# Fitting a nanobody to an NYN domain

How can a binder cover greasy side chains while also satisfying the charged and polar groups among them? This site on an NYN domain-containing protein from Alphaproteobacteria poses that problem: its helices and strands mix valine, leucine and tyrosine with arginine, glutamate and aspartate.

Target sequence: MRDRLAVFIDGANLYASAKALGFQIDYSRLLEYFRTQGALVRALYYTGVQTDADNYTPLQRLIDYLAYNGYSVVTKPAKEFTAPDGQVRTKGNMDVDLAVDMMEMASGLDHIILMSGDGDFRPLVASVQRKGVRVTVISSRDVLADELRRQADAYVGIEDLRAVIGRG

Starting nanobody: QVQLQESGGGLVQPGGSLRLSCAASGSIFGLPEMGWYRQVPGKERELVATITVLGSTNFADSARGRFTISRGNAKNTVYLQMNNLKPEDTAVYYCWSRSAIGGLTETWGQGTQVTVSS

Backbone model:
Amino acid sequence: MRDRLAVFIDGANLYASAKALGFQIDYSRLLEYFRTQGALVRALYYTGVQTDADNYTPLQRLIDYLAYNGYSVVTKPAKEFTAPDGQVRTKGNMDVDLAVDMMEMASGLDHIILMSGDGDFRPLVASVQRKGVRVTVISSRDVLADELRRQADAYVGIEDLRAVIGRG
Amino acid sequence: QVQLQESGGGLVQPGGSLRLSCAASGSIFGLPEMGWYRQVPGKERELVATITVLGSTNFADSARGRFTISRGNAKNTVYLQMNNLKPEDTAVYYCWSRSAIGGLTETWGQGTQVTVSS
């Protein structure tokens, strides 16, 4: 019997990491990669979304694709604000939503993959580890917080997965 | 931590065939990439072929069309089928893997001799 695996994807972190590394992710290949790592229970993708109905954005196309292709997409409305430099930016933090789901699911899992380099997840990782769950963190080296790397049972660089999950 | 063990080398006549095998062991499963390099004494190691955990392959020009690469069902064994062997294929063949744990770490086997001679 293979390990029961769930994957929790911090969408903004993953998008930024792939963009910084200069390649596009093939999300179908990414899902198949997860299936080589265990008995995949769920792959969850977390992202804030704009509520503006005037535009069909690249993010909305990605969300639709993921929803039809084996991912559970979890969204929250993002709020716009004007930064001190005068630029309009958006804020939509999914960390709490991800953490609640992970904590609730942990008792049914043997292995969790967290796709984020955000150090704020260190206490979450520690908590699910105390429940007997193995945690692999997947992120780019440049954005990975040291405390998260030290906490995880294993670390995989997105750079090392380029041949597996990258668009040709 | 990952250990690679090759088998299948030996002596073969020109035009012949050999099948090399490599088994990965250790605490890792589903290595992202595995493959084969070769080295002639006094020269640098050169790529022969690689295969990803999802089955995508890459071949050096010298191997394309004559060699094939495959992975076993458990994804921790890789095979190199070498056909129409030529004397210039004589080399030590090394199994290679890219470890996904801890960054861009490569692992090498101890090598197996392939000799193509009449």

Numbering is sequential along each chain and follows no antibody scheme. All structures and outcomes are computed, and none has been checked by experiment. Each candidate is built on the reference, the best nanobody so far, and its substitutions are kept only if predicted binding improves.

## L to N at position 54

Q: In CDR2, L54 rests against target R29, E32 and V164. What happens with asparagine?

A: Predicted binding is greatly reduced, and no reliable pose emerges. Asparagine is similar in size but polar, so this spot probably favors a hydrophobic side chain despite the nearby charges.

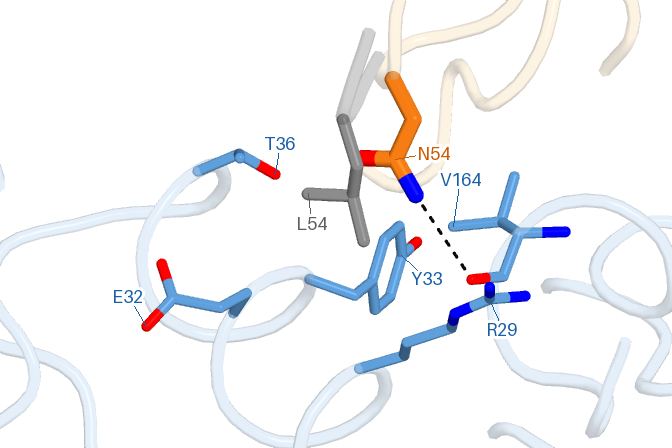
L to N at position 54, old side chain gray and new orange, with target R29, E32 and V164 in blue. The close-ups each come from a single predicted structure, whose polar contacts are dashed; a bond that most other predictions lack is treated as absent in the text.

## E to K at position 33, L to Y at position 54

Q: E33 in CDR1 touches target A163, while L54 meets target R29, E32 and V164. How do lysine and tyrosine fare?

A: They sharply reduce predicted binding and leave the pose uncertain. The reversed charge, the bulky ring or both could be responsible.

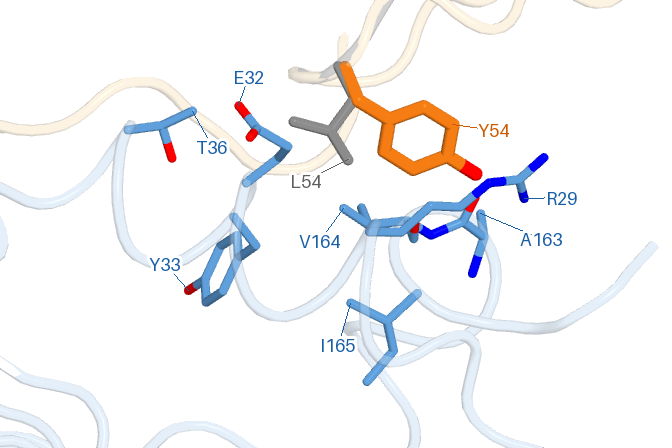
L to Y at position 54, overlaid on the reference pose near target R29, E32 and V164.

## T to I at position 52, G to Y at position 102

Q: T52 in CDR2 contacts target A163 and V164, and G102 in CDR3 hydrogen-bonds to target Y155, backbone to backbone. What do isoleucine and tyrosine do?

A: Predicted binding falls steeply, with no dependable pose. Losing threonine's hydroxyl or crowding the backbone pairing might explain it.

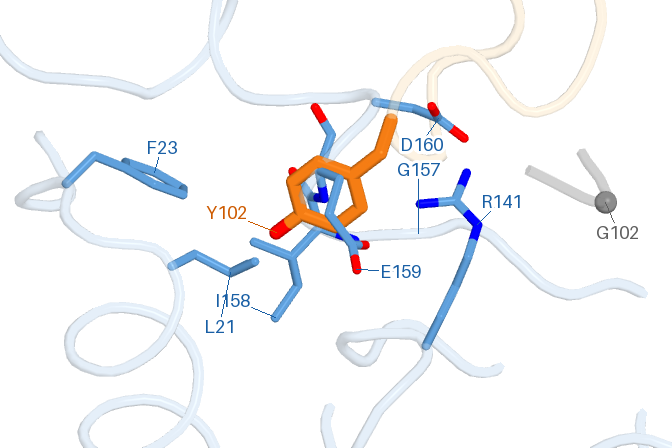
G to Y at position 102, overlaid on the reference pose near target R141 and D160.

## E to L at position 33

Q: Binder E33 lies against the small, nonpolar target A163. How does leucine compare?

A: Predicted binding is much reduced, and the complex is uncertain. The old contact does not explain why a nonpolar replacement fares so poorly.

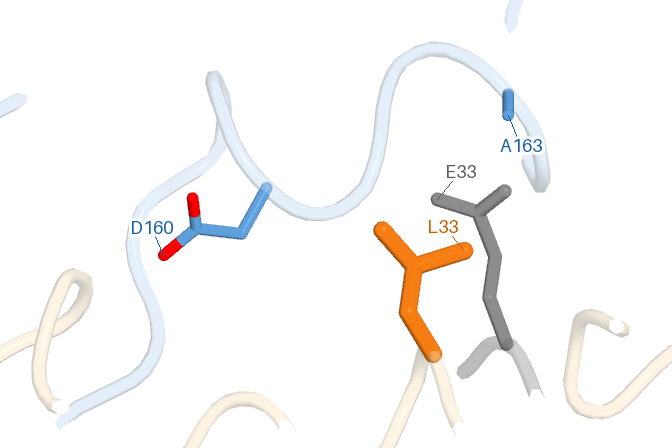
E to L at position 33, with target D160 and A163.

## F to Y at position 29, T to K at position 52

Q: F29 in CDR1 leans on target Q37, and T52 on target A163 and V164. What follows from tyrosine and lysine?

A: A large reduction in predicted binding follows, without a trustworthy pose. Either the added hydroxyl or the new charge may be costly to bury.

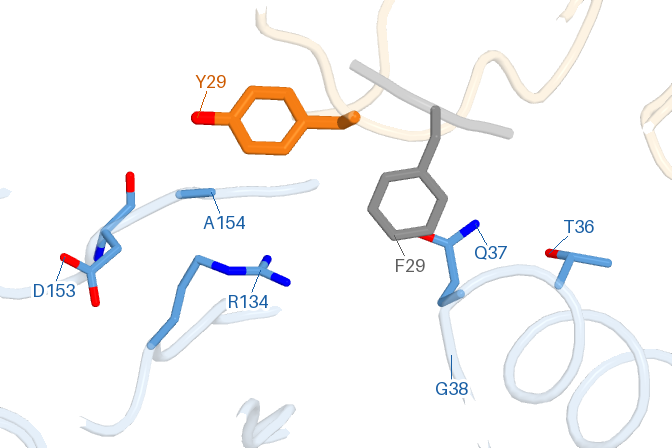
F to Y at position 29, overlaid on the reference pose near target T36 and Q37.

## F to T at position 29, V to L at position 53

Q: F29 touches target Q37, and V53 in CDR2 touches target T36 and V164. What if they become threonine and leucine?

A: Predicted binding is strongly reduced, and the nanobody's placement is unclear. The missing ring could leave a gap, or leucine could crowd the helices.

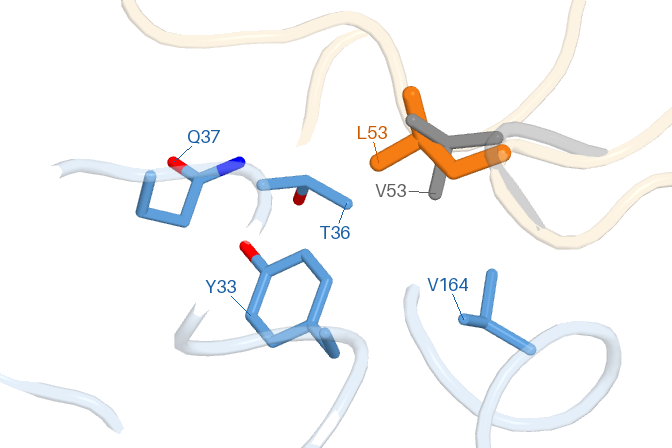
V to L at position 53, overlaid on the reference pose near target T36 and V164.

## T to S at position 52

Q: T52 sits against target A163 and V164. What comes of serine, which keeps the hydroxyl but lacks the methyl?

A: Predicted binding drops greatly, and no convincing pose remains. Threonine's branched shape may supply packing or steady the loop.

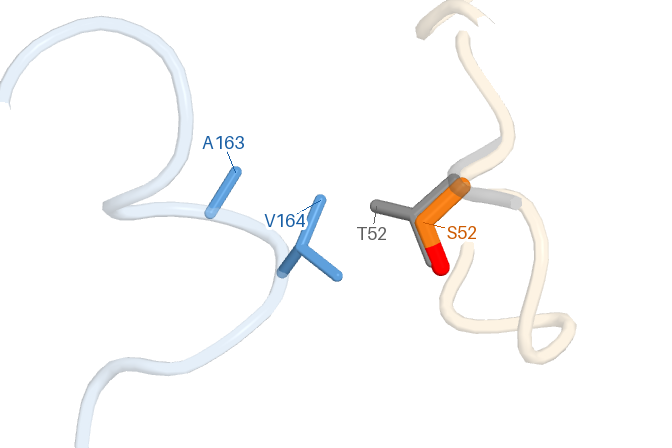
T to S at position 52, overlaid on the reference pose near target A163 and V164.

## I to R at position 101, L to Y at position 104

Q: In CDR3, I101 grazes target A154 and Y155, while L104 meets target D160 through packing and a backbone hydrogen bond. How do arginine and tyrosine compare?

A: Together they greatly reduce predicted binding. With the pose unresolved, crowding by either larger side chain is only a guess.

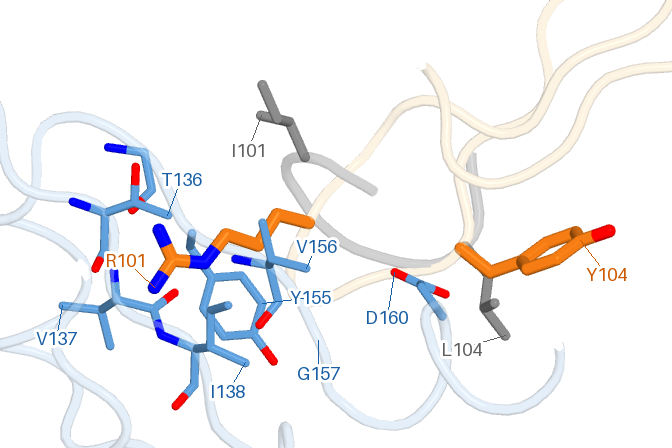
I to R at position 101 and L to Y at position 104, overlaid on the reference pose near target A154, Y155 and D160.

## L to P at position 54, G to S at position 103

Q: L54 covers target R29, E32 and V164, and G103 in CDR3 brushes target R141, Y155 and D160. What happens with proline and serine?

A: Predicted binding is heavily reduced, with no settled pose. Both substitutions restrict the backbone and might distort their loops, and proline also lacks leucine's reach.

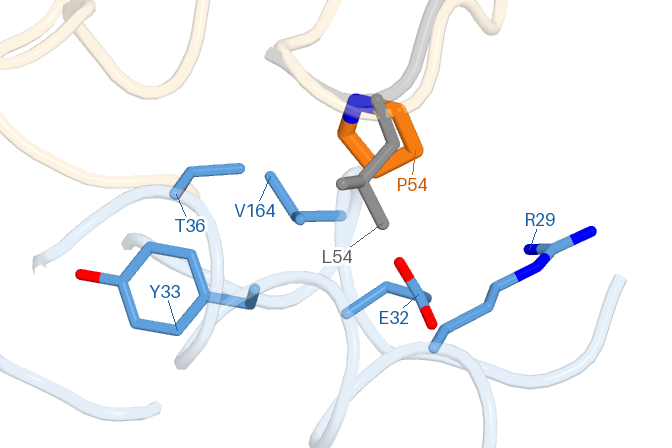
L to P at position 54, overlaid on the reference pose near target R29, E32 and V164.

## S to D at position 56, I to M at position 101

Q: S56 in CDR2 has no lasting target contact, and I101 skims target A154 and Y155. What do aspartate and methionine bring?

A: Predicted binding is improved, and this candidate becomes the reference. D56 forms a salt bridge with target R29, M101 grazes target Y155, and binder F29 gains contact with target V156. The charge pair is a plausible cause, although the substitutions are not tested separately here.

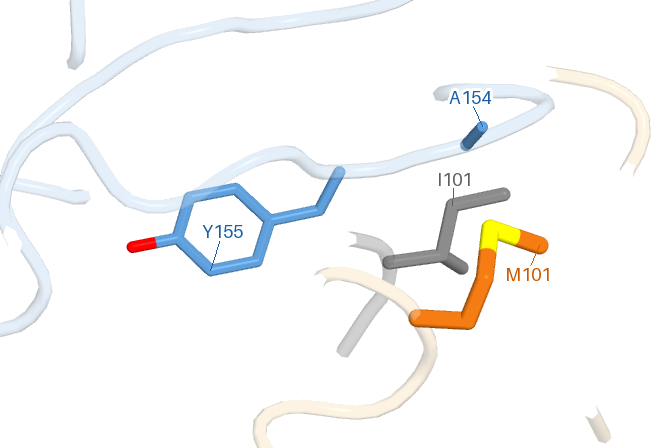
I to M at position 101, with target A154 and Y155.

## E to D at position 106

Q: E106 in CDR3 makes no consistent contact with the target. Does shortening it to aspartate matter?

A: It improves predicted binding, giving a new reference. D106 also stays off the target. Binder G102's backbone bond to target Y155 and binder L104's packing on target D160, both seen at the start, are re-established, while binder R98 leaves that aspartate. The effect is presumably indirect, through loop shape.

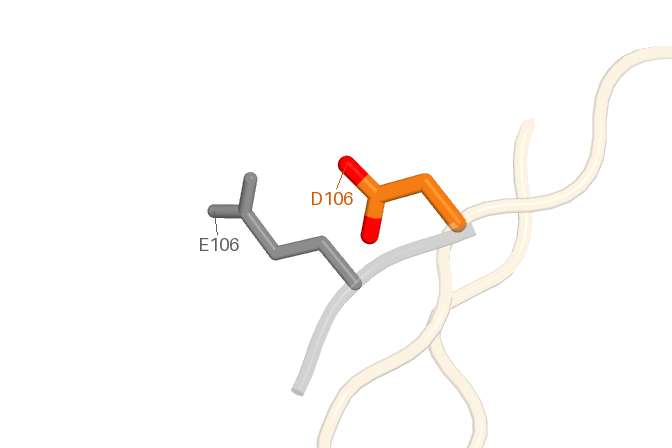
E to D at position 106, with no target residue close enough to draw.

## F to L at position 29, G to I at position 102

Q: F29 now nestles among target Q37, H111, I113, T136 and V156, and G102 pairs with the backbone of target Y155. How do leucine and isoleucine fare?

A: Predicted binding is reduced, so the reference stands. L29 keeps only target T136, and I102 presses on target R141 and Y155 without the backbone bond. Binder R98 replaces L104 against target D160, and binder A100 meets target V156. These contacts apparently cannot offset the lost ring and hydrogen bond.

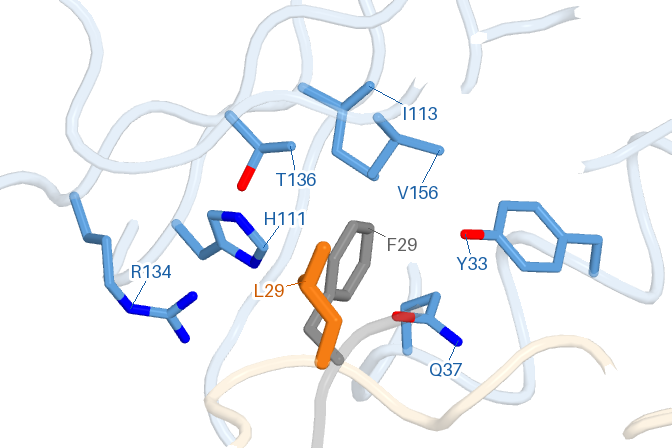
F to L at position 29, with target Q37, H111, I113, T136 and V156.

## L to K at position 54, G to L at position 103

Q: L54 lies on target R29, E32 and V164, and G103 lightly touches target R141 and D160. What about lysine and leucine?

A: The reduction in predicted binding is large, and no pose is reliable. Lysine may suit the hydrophobic contact poorly, or leucine may not fit where glycine does.

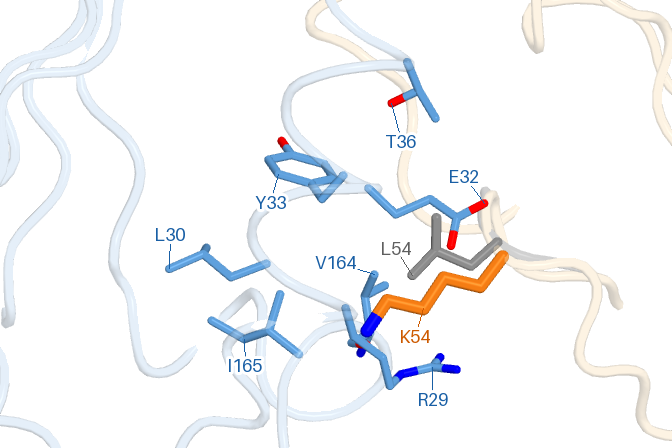
L to K at position 54, overlaid on the reference pose near target R29, E32 and V164.

## I to T at position 28, P to I at position 32

Q: In CDR1, I28 has no stable target contact, and P32 now only brushes target L161 and V164. What results from threonine and isoleucine?

A: Predicted binding is greatly improved, and both enter the reference. T28 grazes target Q37, while I32 packs against target Y33 and V164. The binder backbone gains hydrogen bonds from G30 and L31 to target Y33, and from L31 to target Q37, though binder V53 loses target V164. Removing proline may let the loop settle closer, but neither substitution can be credited alone.

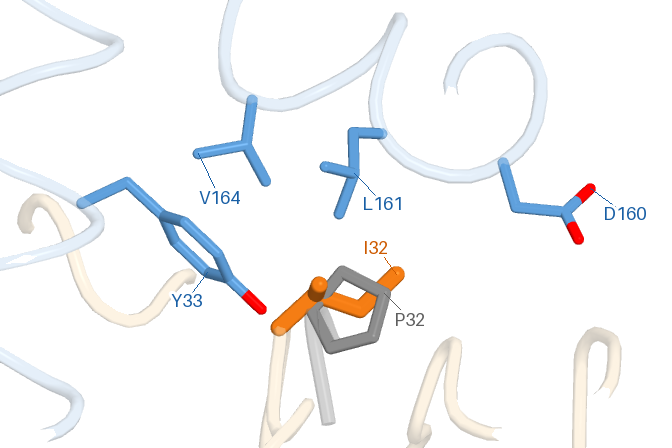
P to I at position 32, with target Y33, L161 and V164.

## D to G at position 56, L to T at position 104

Q: D56 pairs with target R29, and L104 rests on target D160. What changes with glycine and threonine?

A: Predicted binding is sharply reduced, and neither is kept. T104 hydrogen-bonds to target D160, but the salt bridge disappears, the pose shifts and binder L31 loses its bond to target Q37. The charge pair, leucine's packing or both probably help hold the orientation.

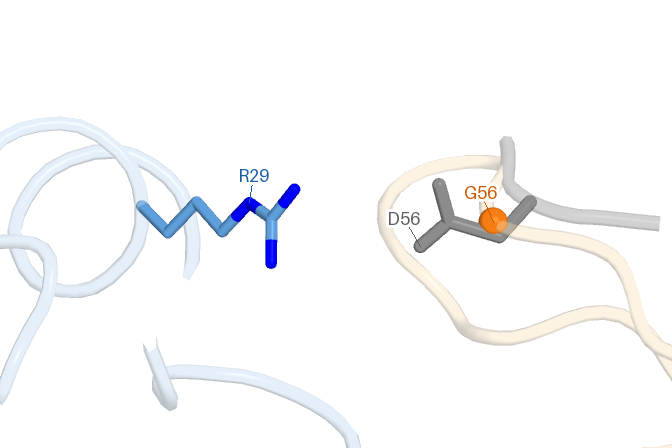
D to G at position 56, with target R29.

## What this target wants from a binder

The best design carries T28, I32, D56, M101 and D106. Its predicted binding is greatly improved over the start, and its interface is modelled with confidence.

Final nanobody: QVQLQESGGGLVQPGGSLRLSCAASGSTFGLIEMGWYRQVPGKERELVATITVLGDTNFADSARGRFTISRGNAKNTVYLQMNNLKPEDTAVYYCWSRSAMGGLTDTWGQGTQVTVSS

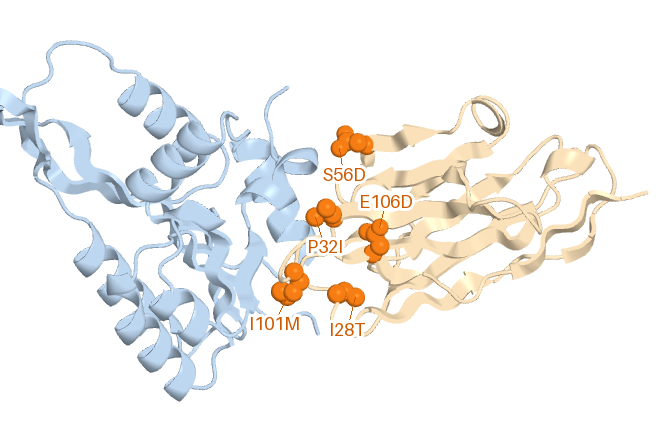
The final complex, target pale blue and binder pale orange, with side chains that differ from the start as orange spheres.

In CDR1, the predictions favor an aromatic F29 against target Q37, H111, I113 and T136, and a hydrophobic I32 on target Y33 and V164. Between them, the binder backbone hydrogen-bonds to target Y33 and Q37.

In CDR2, they favor a compact V53 on target Y33 and T36, an aliphatic L54 across target R29, E32 and V164, and an acidic D56 beside target R29. In CDR3, they favor G102 for backbone pairing with target Y155, nonpolar M101 on target A154, A100 and L104 on target D160, and the shorter acid at position 106.

Single substitutions argue against leucine at binder position 33, serine at 52 and asparagine at 54, so E33 and T52 are worth keeping even though neither is a main contact in the final model. Paired substitutions suggest, less firmly, that designs should avoid losing the ring at 29, enlarging the glycines at 102 and 103, or removing the charge at 56.